# Reshaping a nanobody against a hemerythrin domain

The target is a hemerythrin domain-containing protein from Sphingomonas. The binding site is mostly helical, with a hydrophobic patch bordered by charged side chains. All structures and binding effects described here come from prediction, not from measurement.

Target sequence: MRIDRKMLGDQHGALEESARALGVVVDAPAPDLEALAKAKWQLGYRLAIHLAHEDQHVYPALKAHPNSRVAHLAGLFEREMGDRDQRFRDYLAIWSSNRVVAEWPAFVKETRLLLAALAQRIKLEEQELYPLIGQDTGR

Starting nanobody: QVQLVESGGGLVQAGGSLRLSCAASGIDLSDAAVAWYRQDPGKQRALVARINYLGGTKYDDSVKGRFTISRDNAKNTVHLQMNSLKPEDTAVYYCNARRLARGTTYWGQGTQVTVSS

The predicted pose of the binder on its target:
């Protein structure tokens, strides 16, 4: 039940790479539906893997931390972030290929909002969650 | 609804001390990063001291050794003890809190500190 910070950093790097790729596609002058489908799917896949890893390994380990302050803050962070995961699932469900074609400007706007939210999540995890890893036992 | 209220400012002679307090309602400061900022006329607010939700502190170089930030979780209050005050410390001081995991920040209305020669 040990947390691998290098793996978490690598997952964040992969997420940022996929987010950038999707951003390039939606910023293009004309839609490229093949590139979009690939970029959107890859981002969704990498995000699902990352969130599952945090739920199965990161949060359980931190909530079992002998320092009660670390355990408390990890539990609070987990609750706050859990309410935000639904936004990504809704985005994937709402934007079918047909709707993307029909409503391209709206899709681009929603995608930029989603990417900004993901960037904020990564920043919060790096600034607030991951520093809890390796904290002293409170002595 | 979150409210931060600063107190403890005022007029003091150089070399004196003040203790600023930031009392919070609607937010638990023990689960927040809390900072004191100062603002000079016509300038952006500048960080003076910060205490994070793990208890780690950071100070602007100009106040190190003179100012101390501390947290009183029982009273939901953060303090800035200001010793060896100089005329250059004259400013409006603001309490700022950032709630864990939300990124949302809150500001108090500020308290004036005036240090006379």
């Amino acid at each position: 039940m040990r947390i691998d910070r290098k793996m978490l950093g690598d997952q964040h790097g992969a997420l940022e790479e996929s987010a950038r790729a999707l951003g390039v596609v939606v910023d293009a002058p004309a839609p490229d539906l093949e590139a979009l489908a690939k970029a959107k799917w890859q981002l969704g896949y990498r995000l699902a893997i990352h969130l599952a890893h945090e739920d199965q390994h990161v949060y359980p380990a931190l909530k079992a931390h002998p320092n009660s302050r670390v355990a408390h803050l990890a539990g609070l962070f987990e609750r706050e972030m859990g309410d935000r995961d639904q936004r990504f699932r809704d985005y994937l469900a709402i934007w079918s290929s047909n709707r993307v074609v029909a409503e391209w400007p709206a899709f681009v706007k929603e995608t930029r909002l989603l990417l900004a939210a993901l960037a904020q999540r990564i920043k919060l995890e790096e600034q607030e969650l991951y520093p809890l890893i390796g904290q002293d036992t409170g002595r | 609804q979150v409210q931060l209220v600063e107190s403890g400012g005022g007029l003091v002679q150089a070399g004196g001390s003040l203790r600023l307090s930031c009392a919070a309602s609607g937010i638990d400061l023990s689960d927040a990063a809390v900072a004191w900022y100062r603002q000079d006329p016509g300038k952006q607010r500048a960080l003076v001291a910060r205490i994070n939700y793990l208890g780690g502190t950071k100070y602007d170089d100009s106040v190190k050794g003179r100012f101390t930030i501390s947290r009183d979780n029982a009273k939901n209050t953060v303090h800035l003890q200001m010793n060896s005050l100089k005329p250059e410390d004259t400013a409006v001081y603001y309490c700022n809190a950032r709630r864990l995991a939300r990124g949302t920040t809150y500001w108090g209305q500020g308290t004036q500190v005036t240090v006379s020669s």

Numbering runs sequentially along each chain, without an antibody scheme. Each design mutates the reference, the best binder so far, and is compared with it.

## CDR2 and CDR3 on the hydrophobic patch

The Tyr53Trp + Leu54Phe variant is predicted to bind far less tightly than the reference. In the starting CDR2, Tyr53 lies against the target's Leu73 and Glu128, while Leu54 touches its Leu73, Leu132 and Gln135. The variant has no reliable pose, so contacts cannot explain the loss.

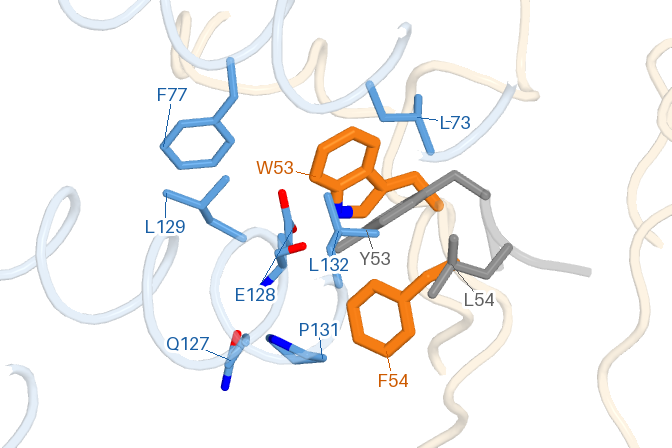
Tyr53Trp + Leu54Phe near the target's Leu73, Glu128 and Leu132, with old side chains gray, new ones orange and target residues blue. The close-ups each come from a single predicted structure, whose polar contacts are dashed; a bond that most other predictions lack is treated as absent in the text.

The computed effect of Leu100Ile + Ala101Leu is strongly unfavorable. In CDR3, Leu100 covers the target's Leu73, Leu76 and Phe77, and Ala101 sits against its Phe77 and Glu80. Altered branching or added bulk may spoil that fit, though no dependable pose emerges.

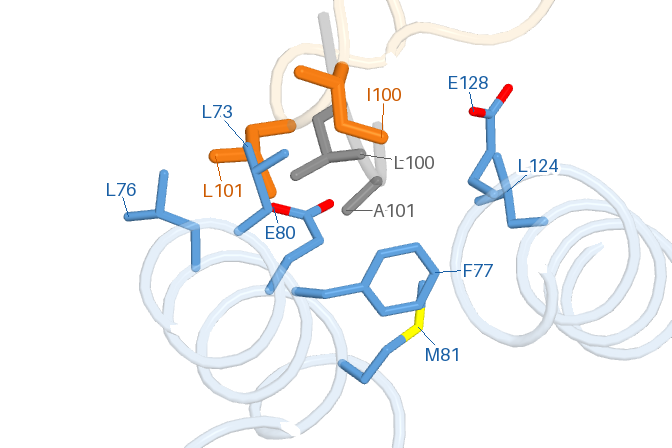
Leu100Ile + Ala101Leu beside the target's Leu73, Leu76, Phe77 and Glu80.

Modelling Leu100Asn + Arg102Asn shows binding badly hurt, again with uncertain placement. One amide replaces a hydrophobic contact, and the other removes Arg102's salt bridge to the target's Glu80. Either could be costly.

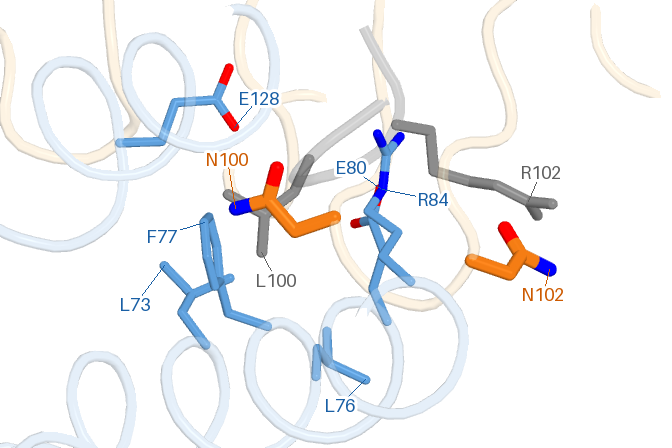
Leu100Asn + Arg102Asn near the target's Leu73, Phe77 and Glu80.

The predicted verdict on Leu54Asp + Leu100Gly is much weaker binding. Both leucines rest on the target's Leu73 in the reference. The variant finds no settled pose, plausibly because neither a carboxylate nor glycine covers a nonpolar surface well.

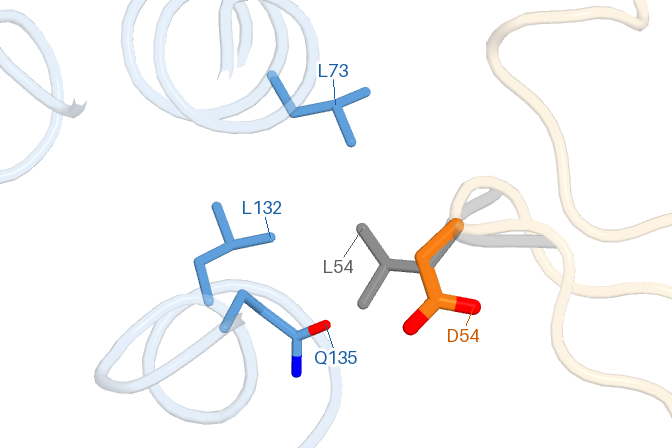
Leu54Asp, overlaid on the reference pose, with the target's Leu73, Leu132 and Gln135.

For this binder, Tyr53Ser + Leu54Ile + Gly56Arg + Ala101Val is expected to hinder binding severely. It removes a contacting ring, reshapes two packing residues and adds charge where Gly56 has no steady contact. Without a trustworthy pose, the cause remains open.

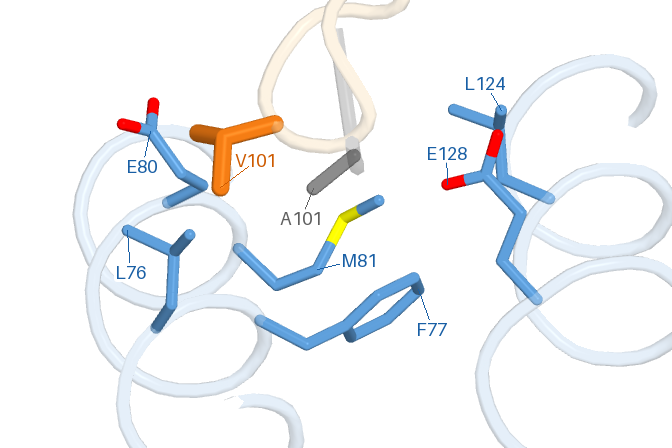
Ala101Val, overlaid on the reference pose, with the target's Phe77, Glu80 and Met81.

With Tyr53His + Arg99Tyr, predicted binding suffers greatly, and the pose is unresolved. Arg99 only grazes the target's Glu128, whereas Tyr53 hydrogen-bonds to the backbone of its Gln127 and Glu128. A shorter histidine may not reach those partners.

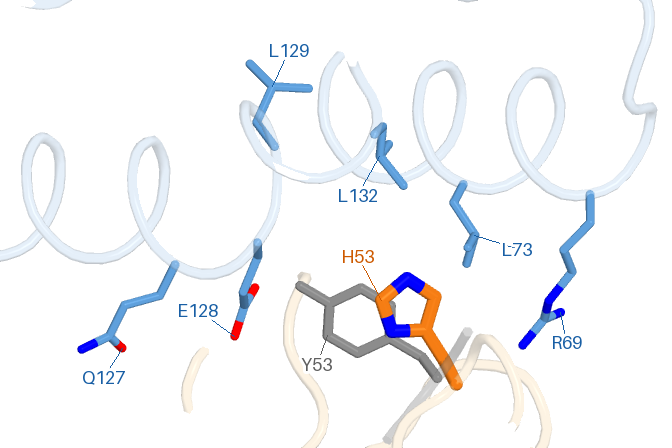
Tyr53His, overlaid on the reference pose, with the target's Leu73, Gln127 and Glu128.

The Leu54Phe + Leu100Phe variant is predicted to bind more tightly and becomes the reference. Phe54 keeps leucine's partners and adds the target's Arg69, Val70 and Thr137, while Phe100 meets the same residues as before. Tyr53 loses its packing on the target's Glu128, and Ala101 its backbone hydrogen bond to the target's Arg84. Broader coverage by the rings may outweigh these losses, although neither mutation is tested alone.

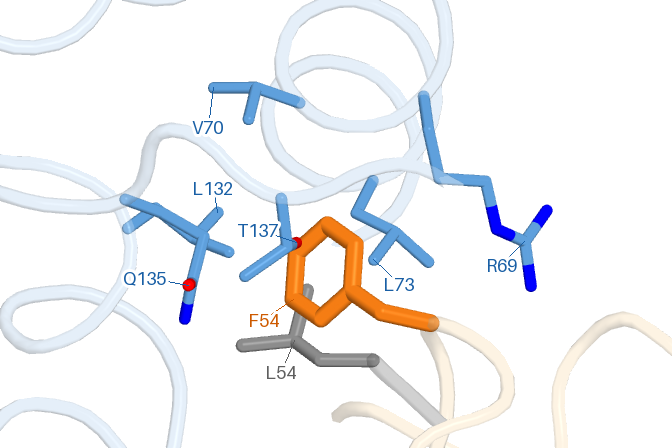
Leu54Phe among the target's Arg69, Val70, Leu73, Leu132 and Gln135.

## CDR1 and the charged rim

The computed effect of Ser30Glu + Ala32Ser + Asn52Asp + Tyr53Trp is favorable, and all four carry forward. Glu30 keeps serine's backbone hydrogen bond to the target's Arg69. Trp53 also keeps a backbone bond to Arg69, and packs against the target's Glu128 where tyrosine made a hydrogen bond. Positions 32 and 52 make no steady contact, so the source of the gain is unclear. Trp53 and Phe54, which fared poorly together earlier, now coexist, suggesting that their surroundings matter.

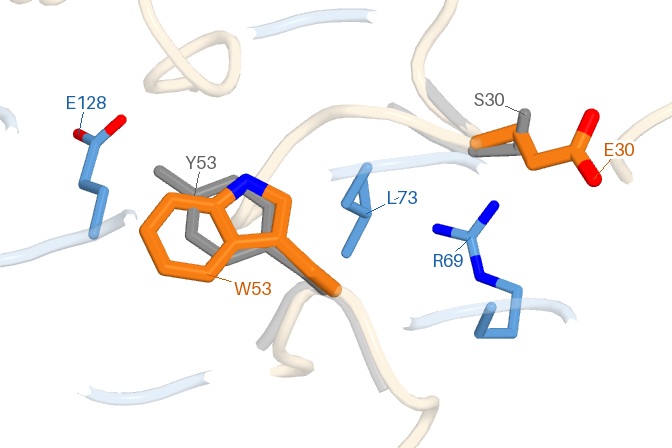
Ser30Glu + Tyr53Trp with the target's Arg69, Leu73 and Glu128.

Modelling Ala33Leu + Arg99Glu shows binding helped, making this the reference. Position 33 has no steady contact before or after. Arg99, which by now touches the target's Leu76 and forms a salt bridge with its Glu80, gives way to a glutamate that hardly meets the target. Elsewhere, Glu30 gains packing and a salt bridge with the target's Arg69, and Asp31 reaches its Leu73, while Arg98 loses a hydrogen bond to its Gln127. The benefit may be indirect, through a better-seated CDR1.

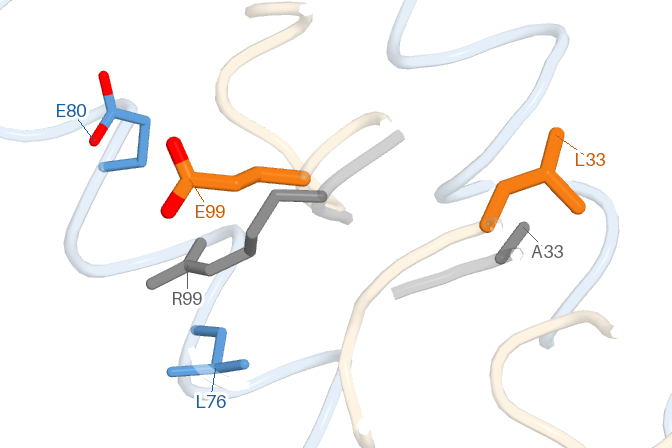
Ala33Leu + Arg99Glu with the target's Leu76 and Glu80.

## Position 54 and the CDR3 contacts

The predicted verdict on Phe54Ile + Phe100Leu is sharply worsened binding. Ile54 touches only the target's Gln135, giving up Arg69, Val70, Leu73 and Leu132. Leu100 retains phenylalanine's partners and adds the target's Leu76, so the contacts point toward position 54 as the likelier cause.

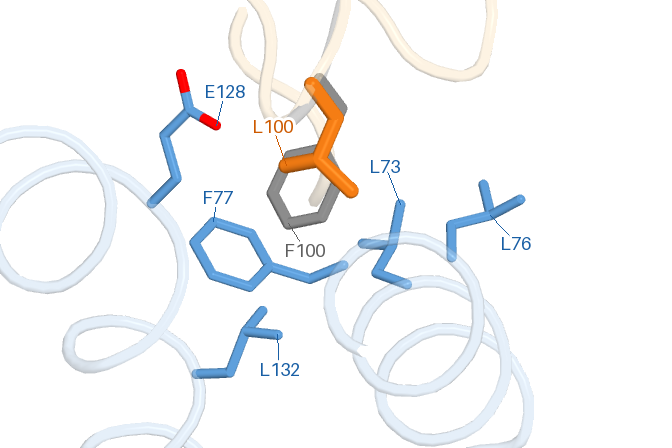
Phe100Leu with the target's Leu73, Leu76, Phe77 and Glu128.

For this binder, Phe54Tyr + Arg98Glu is expected to hinder binding greatly. Tyr54 loses the target's Arg69 and Val70, perhaps because its hydroxyl shifts the ring. Glu98 replaces a salt bridge to the target's Glu128 with a nearby like charge, which probably repels.

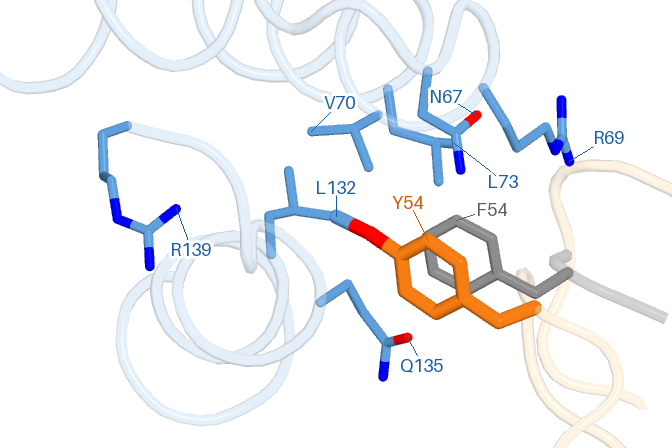
Phe54Tyr with the target's Arg69, Val70, Leu73 and Leu132.

## Asp31 and its partners across the interface

With Glu30Gln + Asp31Asn + Phe100Met + Ala101Tyr, predicted binding falls steeply, and no reliable pose remains. The amides remove both charges that pair with the target's Arg69. Beside the target's Phe77, a flexible chain replaces a ring and a large ring replaces a methyl group. These effects cannot be separated.

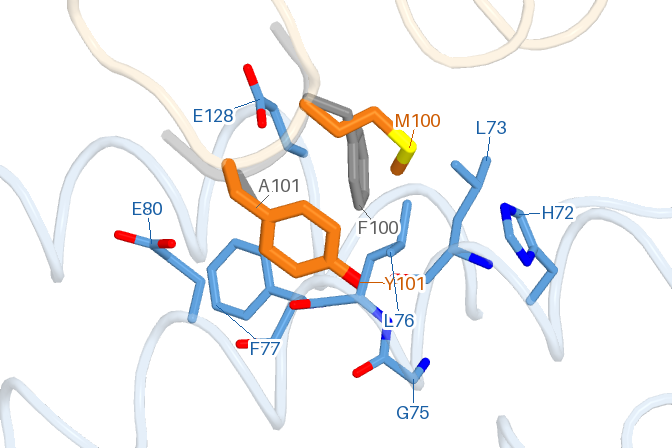
Phe100Met + Ala101Tyr, overlaid on the reference pose, with the target's Leu73, Phe77 and Glu80.

The Asp31Glu + Phe54Tyr + Phe100Ser + Arg102Gly variant is predicted to bind far less tightly, with no clear pose. Glu31 preserves charge but changes reach, and Tyr54 adds a hydroxyl. Ser100 and Gly102 strip away side chains that engage the target's Phe77 and Glu80, respectively, probably leaving CDR3 little to hold with.

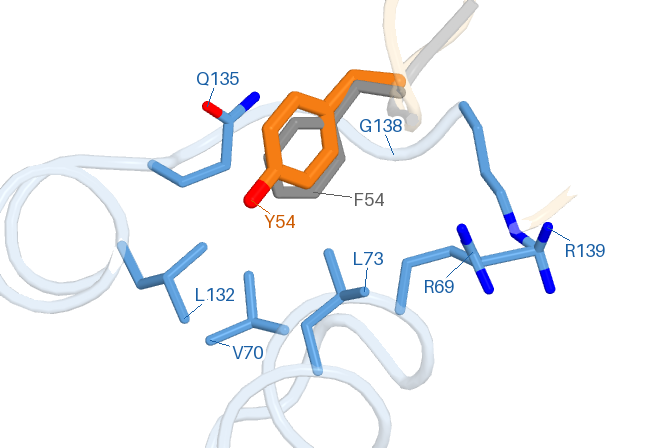
Phe54Tyr, overlaid on the reference pose, with the target's Val70, Leu73 and Leu132.

The computed effect of Asp31Asn + Arg102Ile is unfavorable. Asn31 hydrogen-bonds to the target's Arg69 but loses the salt bridge, along with contacts to its His72 and Leu73. Glu30's salt bridge disappears too. Ile102 still touches the target's Glu80 and gains a backbone hydrogen bond to its Arg84, which apparently cannot make up for the lost charge pairs.

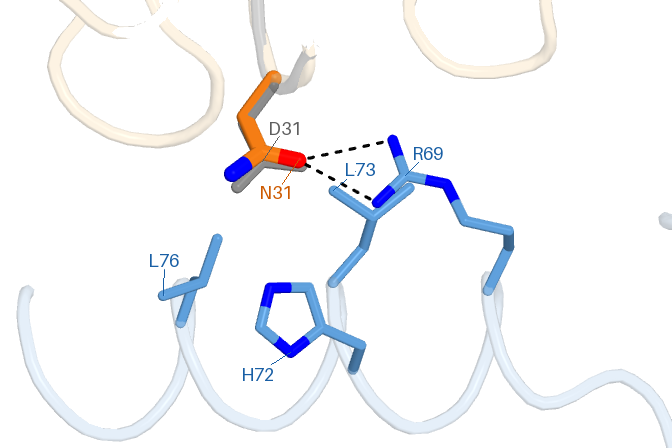
Asp31Asn with the target's Arg69, His72, Leu73 and Leu76.

Modelling Asp31Gly + Phe54Leu shows binding heavily hurt. Gly31 only brushes the target's Arg69, abandoning aspartate's salt bridge, hydrogen bond and packing. Leu54 keeps the target's Leu73, Leu132 and Gln135 but misses Arg69 and Val70. Both mutations thus appear to loosen the same edge of the site.

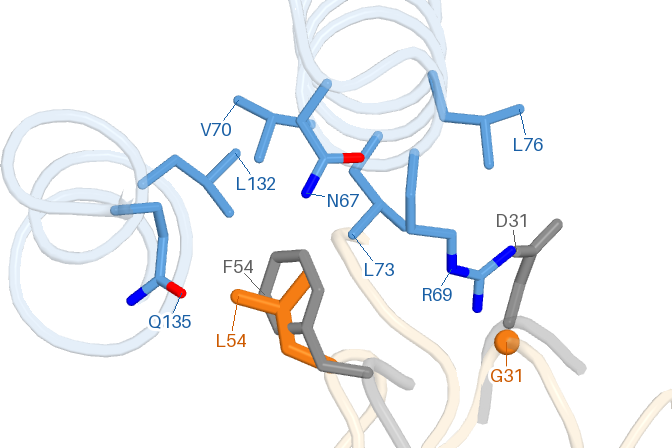
Asp31Gly + Phe54Leu with the target's Arg69, Val70, Leu73 and Leu132.

## The whole interface

The best design combines Ser30Glu + Ala32Ser + Ala33Leu + Asn52Asp + Tyr53Trp + Leu54Phe + Arg99Glu + Leu100Phe. It has a confidently modelled interface and is predicted to bind far better than the starting nanobody.

Final nanobody: QVQLVESGGGLVQAGGSLRLSCAASGIDLEDSLVAWYRQDPGKQRALVARIDWFGGTKYDDSVKGRFTISRDNAKNTVHLQMNSLKPEDTAVYYCNAREFARGTTYWGQGTQVTVSS

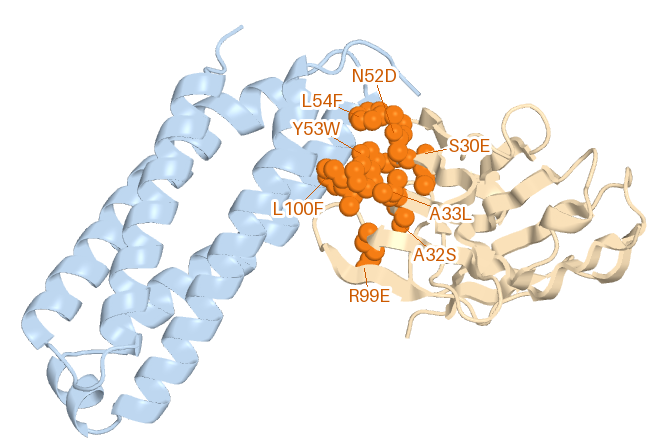
The final complex, with the target pale blue, the binder pale orange and side chains that differ from the start as orange spheres.

The predictions favor aromatic side chains around the target's Leu73: the binder's Trp53, Phe54 reaching toward Val70 and Leu132, and Phe100 against Phe77. Around that core they favor complementary charges, with Glu30 and Asp31 facing the target's Arg69, Arg98 facing its Glu128, and Arg102 facing its Glu80. Position 101 seems best kept small, with its backbone bonded to the target's Glu128.

The predictions argue against polar or tiny residues at binder positions 54 and 100, a larger residue at 101, an acid at 98, and removing the charge at 31 or 102. Because every design changes several residues, these preferences are inferences from combinations.